Side-chain requirements for a minibinder against Brucella suis HdeA

A tryptophan, its broad ring set among the glycines and valines of a helix, is the most distinctive residue of the site considered here. It belongs to the probable acid stress chaperone HdeA of Brucella suis biovar 1, the target of a 63-residue minibinder. All structures and effects on binding come from computational prediction, not measurement.

Target sequence: ESAKTHKTDMAKKKVSELTCEDFNGLEESFKPTVVGWVVGFNKKGKEEDAVIDVDGIETVTPAIIEACKQEPKASFWKKAEAELKKVF

Starting binder: MTFTVKFKEGDTLEDIKEKFFITFREKLEENPDEMKELGKKKGRRKQYRMLYKFERAYYKLKN

This is the structural model for those sequences.
């Protein structure tokens, strides 16, 4: 099995430009990292120090995956932000 | 476990993977006993599972 179906364009893609289907197509082990960016970036586009809570991110990631399945063309980070507000 | 990372609007998937990996490694190097406890403590296994997932994703991106 060639799990190396390269998504080289995806690796260089800005996180803010991902759609929900782009996110759901990422490797499962990478998805919590991408969710972590949303926690730290959250709103306004400001560069701020993000405090990453590993357990919180792992807990919310499945909910974001499911929400993204419902609207594959939606903006990932906006959908993820909505889910984060429900938990945090 | 918490740690601090600087994100910005223009970060790519590659950028955030690298930032997480570096920050996580620095955190563990400051607390080497946490690496030793990874396989022994049930509560910490979940945290290290997530960080282990970050490390695996980082290697796949670089390959």
């Amino acid at each position: 099995e060639s799990a190396k179906t390269h998504k080289t364009d995806m690796a260089k893609k800005k996180v803010s430009e991902l759609t929900c289907e782009d996110f759901n197509g990422l490797e499962e082990s990478f998805k919590p990292t991408v969710v972590g960016w949303v926690v730290g970036f959250n709103k306004k586009g400001k560069e701020e120090d993000a405090v990453i809570d590993v357990d919180g991110i792992e807990t919310v990631t499945p909910a974001i995956i499911e929400a993204c399945k419902q609207e594959p063309k939606a903006s990932f980070w906006k959908k993820a932000e909505a889910e984060l507000k429900k938990v945090f | 476990m918490t740690f601090t990372v600087k994100f910005k609007e223009g970060d790519t998937l590659e950028d955030i993977k690298e930032k997480f990996f570096i920050t996580f490694r620095e955190k563990l190097e400051e607390n080497p006993d946490e690496m030793k406890e990874l396989g022994k403590k049930k509560g910490r296994r979940k945290q290290y599972r997530m960080l282990y997932k970050f490390e695996r994703a980082y290697y796949k991106l670089k390959n």

The tryptophan is target W37. Each mutant carries one or more swaps in the template, meaning the best binder so far. The first template is the starting design, which cannot be placed on the target with confidence.

(1) I16Q+K53Q puts glutamine into the binder's first and third helices, at positions with no established contacts. The pair is predicted to be harmful. The mutant has no reliable placement either, so contacts cannot explain the loss.

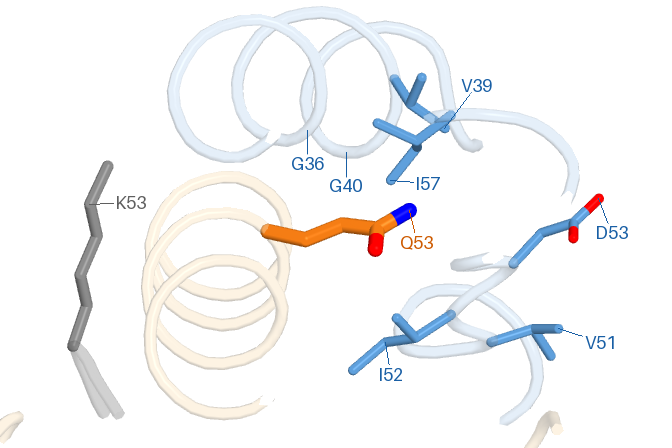
K53Q near target V39, I52 and D53, with the old binder laid onto the new pose, the old side chain gray, the new one orange and target residues blue. In every panel, a dashed line is a polar contact in that particular model; the description keeps to bonds found in a majority of the models.

(2) F7E+L51N makes a loop phenylalanine and a third-helix leucine polar, neither having known partners. The mutant is expected to be a weaker binder. Its position remains uncertain, although losing hydrophobic side chains could cost either folding or binding.

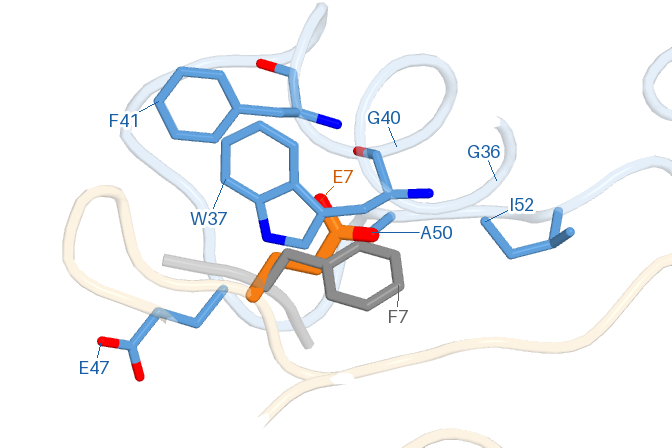
F7E with target W37, G40, F41 and E47.

(3) F3Y+F54N adds a hydroxyl to a ring on the binder's strand and removes a ring from the third helix, again without known contacts. The swaps are predicted to be harmless, but no clear binding mode emerges and the template stays.

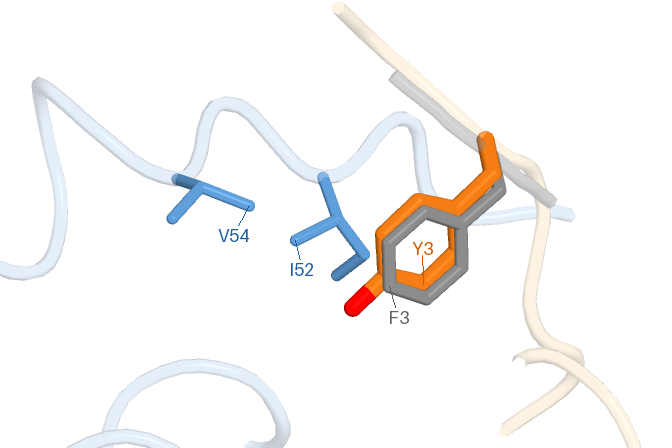
F3Y beside target I52 and V54.

(4) K8Y replaces a loop lysine, whose partners are undefined, with an aromatic residue. By the score, little changes. The binder is still not reliably docked, and the swap is set aside.

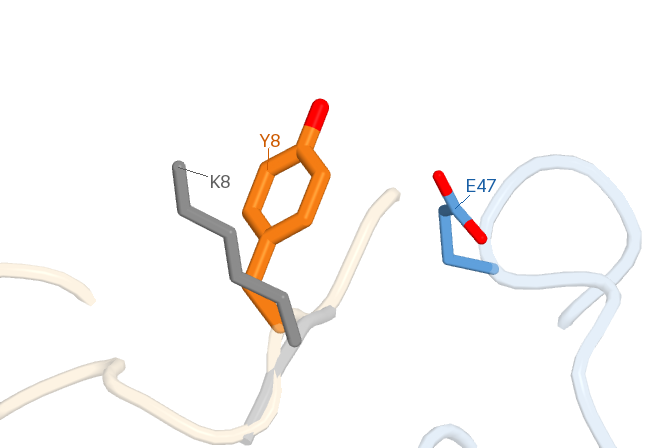
K8Y beside target E47.

(5) K46I exchanges a third-helix lysine of unknown contacts for a branched hydrocarbon. This is predicted to be harmless, though it settles no interface and is not kept.

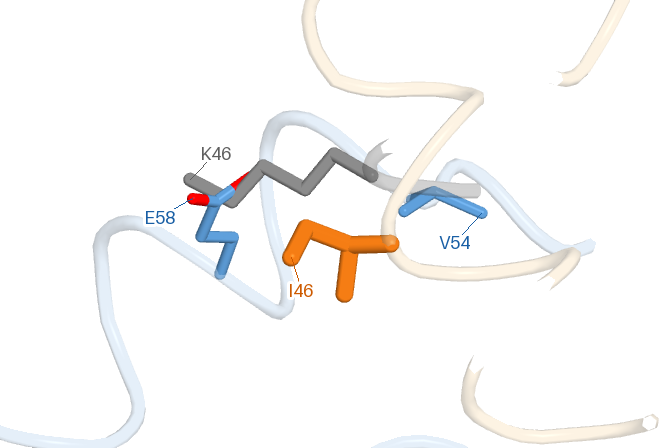
K46I near target V54 and E58, with the old binder laid onto the new pose.

(6) K53I makes the same exchange two turns along the helix, where contacts are equally uncertain. The mutant is about level with the template by the score. Its placement stays unresolved, and it is not adopted.

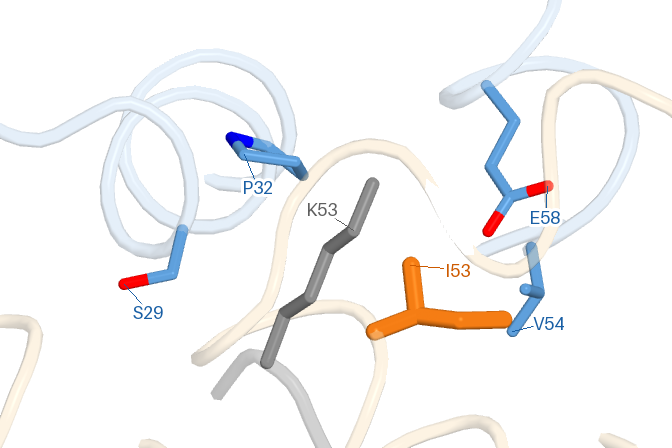
K53I with target S29, P32, V54 and E58.

(7) K46T tries a small polar residue in place of binder K46, which still has no assigned partner. Predicted binding is about the same, and the template stands. Without a dependable pose, this indifference says little about what the position needs.

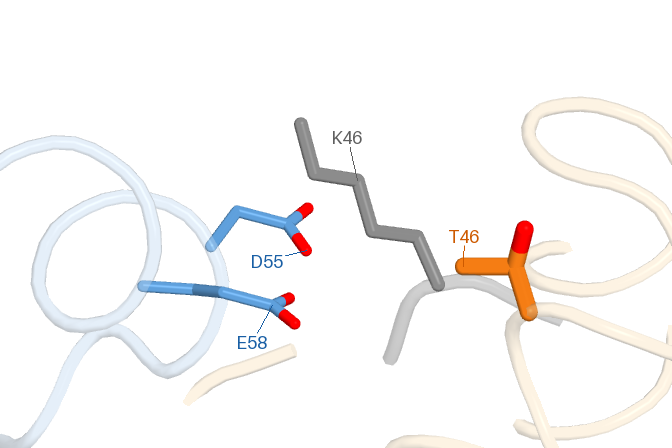
K46T near target D55 and E58.

(8) T2I+V5D+F7W+E9Y alters the strand and the following loop, neither yet located on the target. The combination is inferior by the score. No trustworthy contacts appear to explain this, though aspartate is generally a poor strand former.

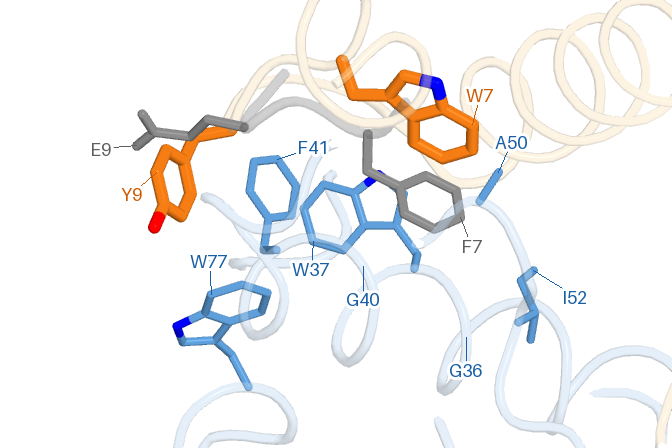
F7W and E9Y with target W37, F41, A50 and W77.

(9) F7L+E9R shrinks the loop's phenylalanine and reverses a nearby charge, at positions without defined contacts. The mutant is expected to be a far stronger binder and becomes the template. A definite pose appears, with binder L7 nestled against target W37, G40, F41 and A50 and its backbone hydrogen-bonded to that of target E48. Binder R9 lies against target F41 and W77. Leucine plausibly fits this hydrophobic patch better than a rigid ring, while arginine suits aromatic faces and an acidic neighbourhood. Neither swap is tested alone.

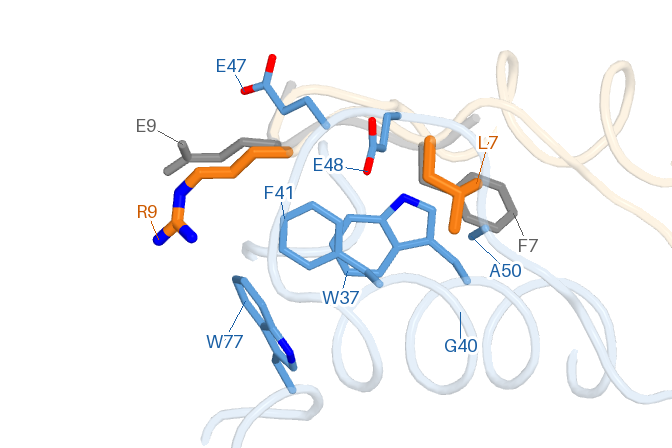
F7L and E9R with target W37, G40, F41, A50 and W77.

(10) K8D+K17L changes binder K8, whose backbone hydrogen-bonds to target W37, and first-helix K17, which rests on target F30. The pair is predicted to be slightly harmful. Binder D8 keeps the hydrogen bond and L17 reaches target F30 and T33, but the aspartate sits close to target E47, and binder L7 loses its backbone bond. Repulsion between the acids may unsettle the loop.

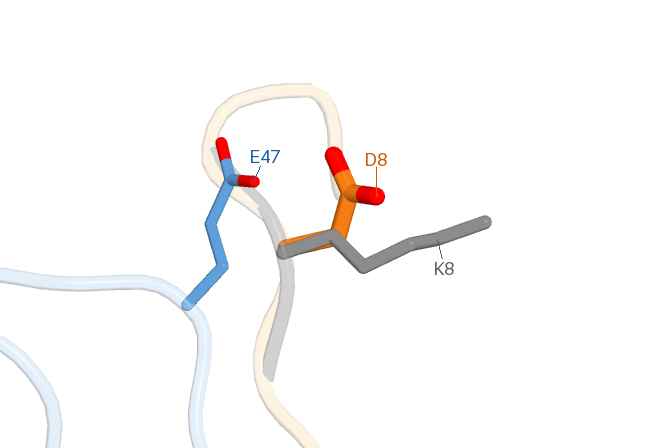
K8D beside target E47.

(11) K8Y+I16V+K53I+L61A combines the loop tyrosine with three helical swaps. In the template, binder K8 bonds to target W37, and binder I16 contacts target V15, F30, T33, V34 and W37. Binder K53 meets target S29, while binder L61 grazes target A11. A weaker binder is expected. Of the isoleucine's partners, valine keeps only T33 and W37. Binder I53 shifts to target P32, while the tyrosine makes only glancing contacts and the alanine no steady ones. Thinner packing at position 16 is a plausible cause.

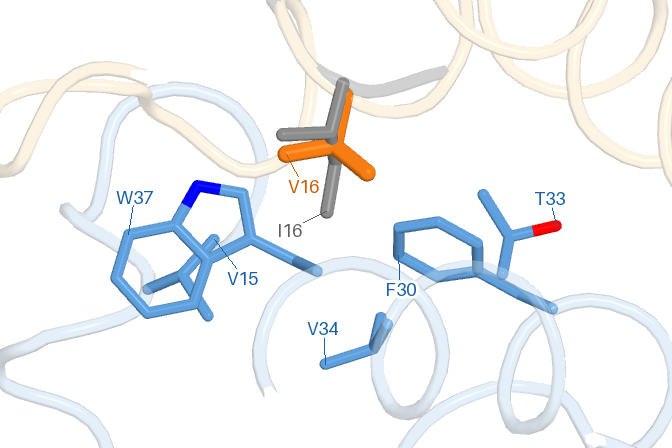
I16V with target V15, F30, T33, V34 and W37.

(12) K8Y+K17A+K53I+L61A repeats three of those swaps, leaves binder I16 alone and truncates K17, which touches target F30. This mutant is superior by the score and becomes the template. Binder Y8 retains the backbone bond to target W37, binder I53 spans target S29 and P32, and binder A61 meets target F30. Binder A17 only brushes target T33, but binder L13 gains target L26 and V34. Smaller side chains may let the helices settle differently. The contrast with mutant 11 points to keeping I16, introducing A17, or both.

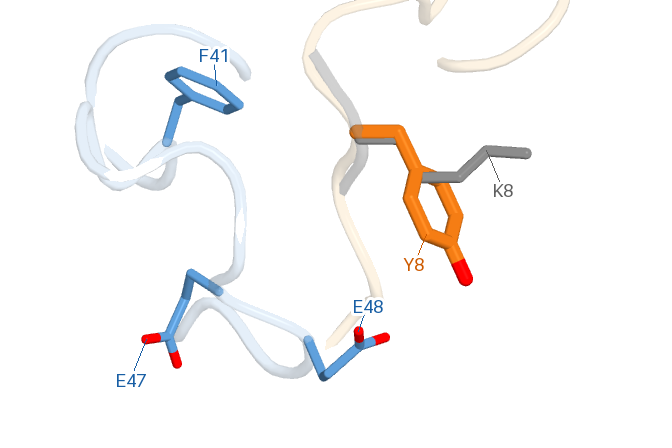
K8Y with target F41, E47 and E48.

(13) L7F+Y8N+I16V+K40L alters three binder residues that engage target W37, including the leucine in the hydrophobic patch, and a loop lysine with no steady contact. The set is predicted to be very harmful. Binder F7 keeps target W37 and G40 but loses F41 and A50, and binder V16 loses target V15 and V34. The asparagine preserves the bond to W37. Nearby, the backbone bond from binder V5 to target A50 and the salt bridge from binder K6 to target D49 disappear, suggesting that the larger ring displaces the adjoining strand.

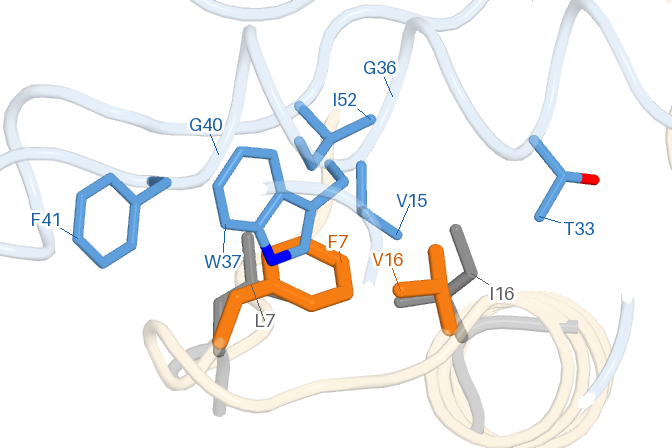
L7F and I16V with target V15, T33, W37, G40 and F41.

(14) L13W enlarges a first-helix leucine that is surrounded by target M10, A11, V15, L18, L26, F30 and V34 and forms backbone bonds with target A11 and K13. The mutant is expected to be a weaker binder. Tryptophan contacts target A11, F30, T33 and V34, giving up the rest of the pocket and both backbone bonds. New hydrogen bonds elsewhere do not compensate, and the ring is probably too bulky to sit where leucine does.

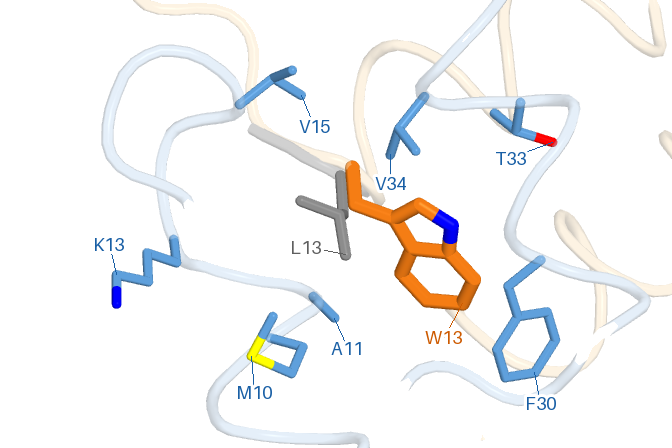
L13W with target M10, A11, V15, F30 and V34.

(15) K6D+L7V+M50L+I53E changes both the loop and the third helix. Binder K6 forms a salt bridge with target D49, and binder L7 fills the patch beside target W37. Binder M50 lies on target V54 and E58, and binder I53 on target S29 and P32. By the score the mutant is far inferior, and it can no longer be placed reliably. Adding acids against an acidic target and shortening L7 are both plausible causes, but they cannot be separated.

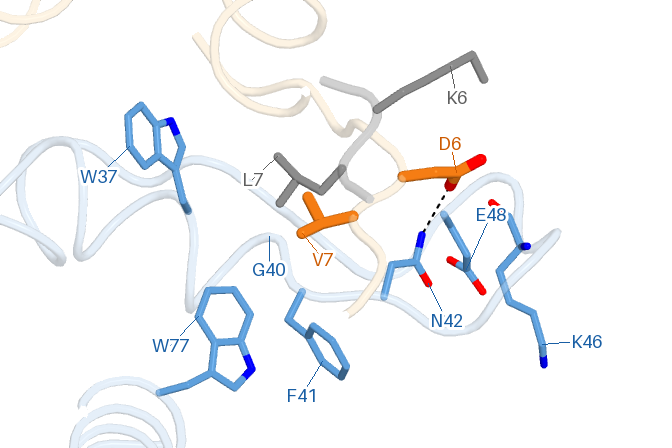
L7V and K6D with target W37, G40, F41 and E48.

(16) F20L trims a first-helix ring that touches target T33, G36 and I52. The swap is predicted to be slightly helpful and is carried forward. Leucine keeps target T33 and I52, and binder A57 now also reaches T33, although binder I16 loses target V15. The smaller residue may let the third helix approach more closely.

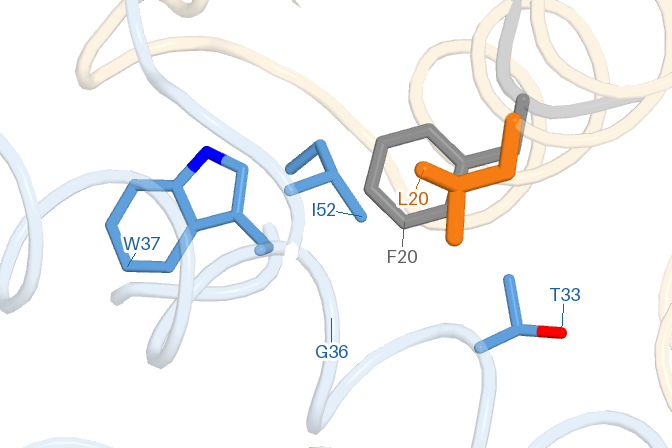
F20L with target T33, G36, W37 and I52.

(17) I16V+A17P+F24L+K62R changes three first-helix residues and one near the chain's end. Binder I16 rests on target W37, binder A17 skims target T33, binder F24 covers target V54, and binder K62 has no steady partner. The combination is predicted to be harmful. The valine gains target T33 and the proline meets target F30 and T33, but the leucine scarcely reaches V54 and the arginine stays free. The backbone bonds from binder Y8 to target W37 and from binder L13 to target A11 are lost, perhaps because proline distorts the helix.

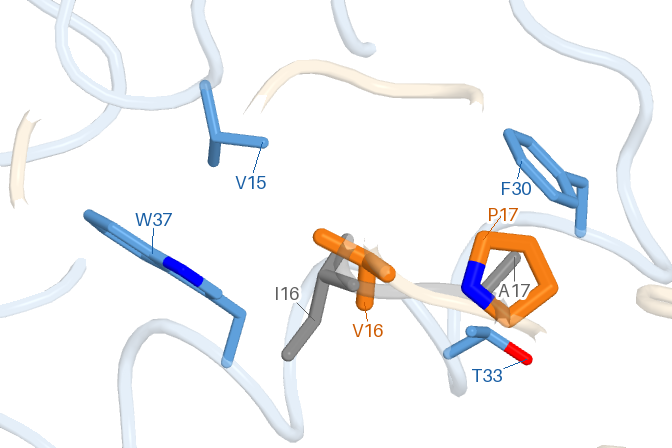
I16V and A17P with target V15, F30, T33 and W37.

The best design is mutant 16, which carries F7L+K8Y+E9R+K17A+F20L+K53I+L61A. It is expected to be a far stronger binder than the starting design, although its modelled interface is only moderately confident.

Final binder: MTFTVKLYRGDTLEDIAEKLFITFREKLEENPDEMKELGKKKGRRKQYRMLYIFERAYYKAKN

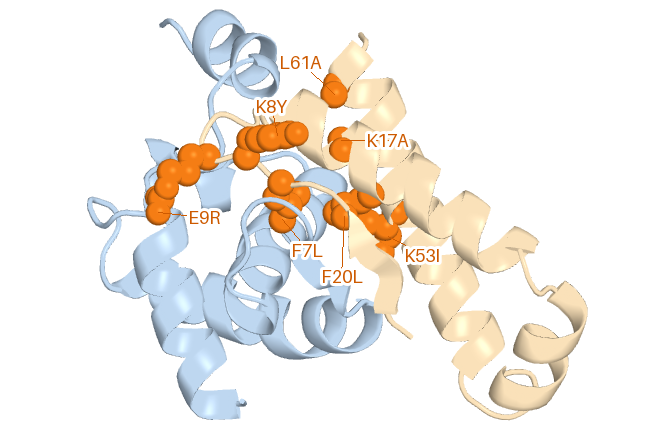
The whole final complex, with the target pale blue, the binder pale orange and side chains that differ from the start as orange spheres.

The predictions favor a binder that surrounds target W37 and its helix with medium-sized aliphatic side chains. Binder position 7 prefers leucine against target W37, G40, F41 and A50, and position 13 prefers leucine in the pocket lined by target M10, V15, L18, F30 and V34. Isoleucine is favored at binder position 16 and, by a small margin, leucine at 20. Only the preferences at 13 and 20 rest on single swaps.

Around these anchors, the modelled binder pairs the backbone of M1, F3 and V5 with target V54, I52 and A50. Its third helix lays I53, A57 and A61 over the region of target S29 to T33, and M50 against target V54 and I57. Binder K46 and R49 form salt bridges with target E58, as does binder R56 with target E27, although the value of these bridges is untested.

The predictions disfavor a bulky ring at binder position 13. From combined swaps, and so less firmly, they also disfavor aromatic residues at 7, valine at 16, proline within the first helix, and new acidic residues beside the target's E47 to D49 loop.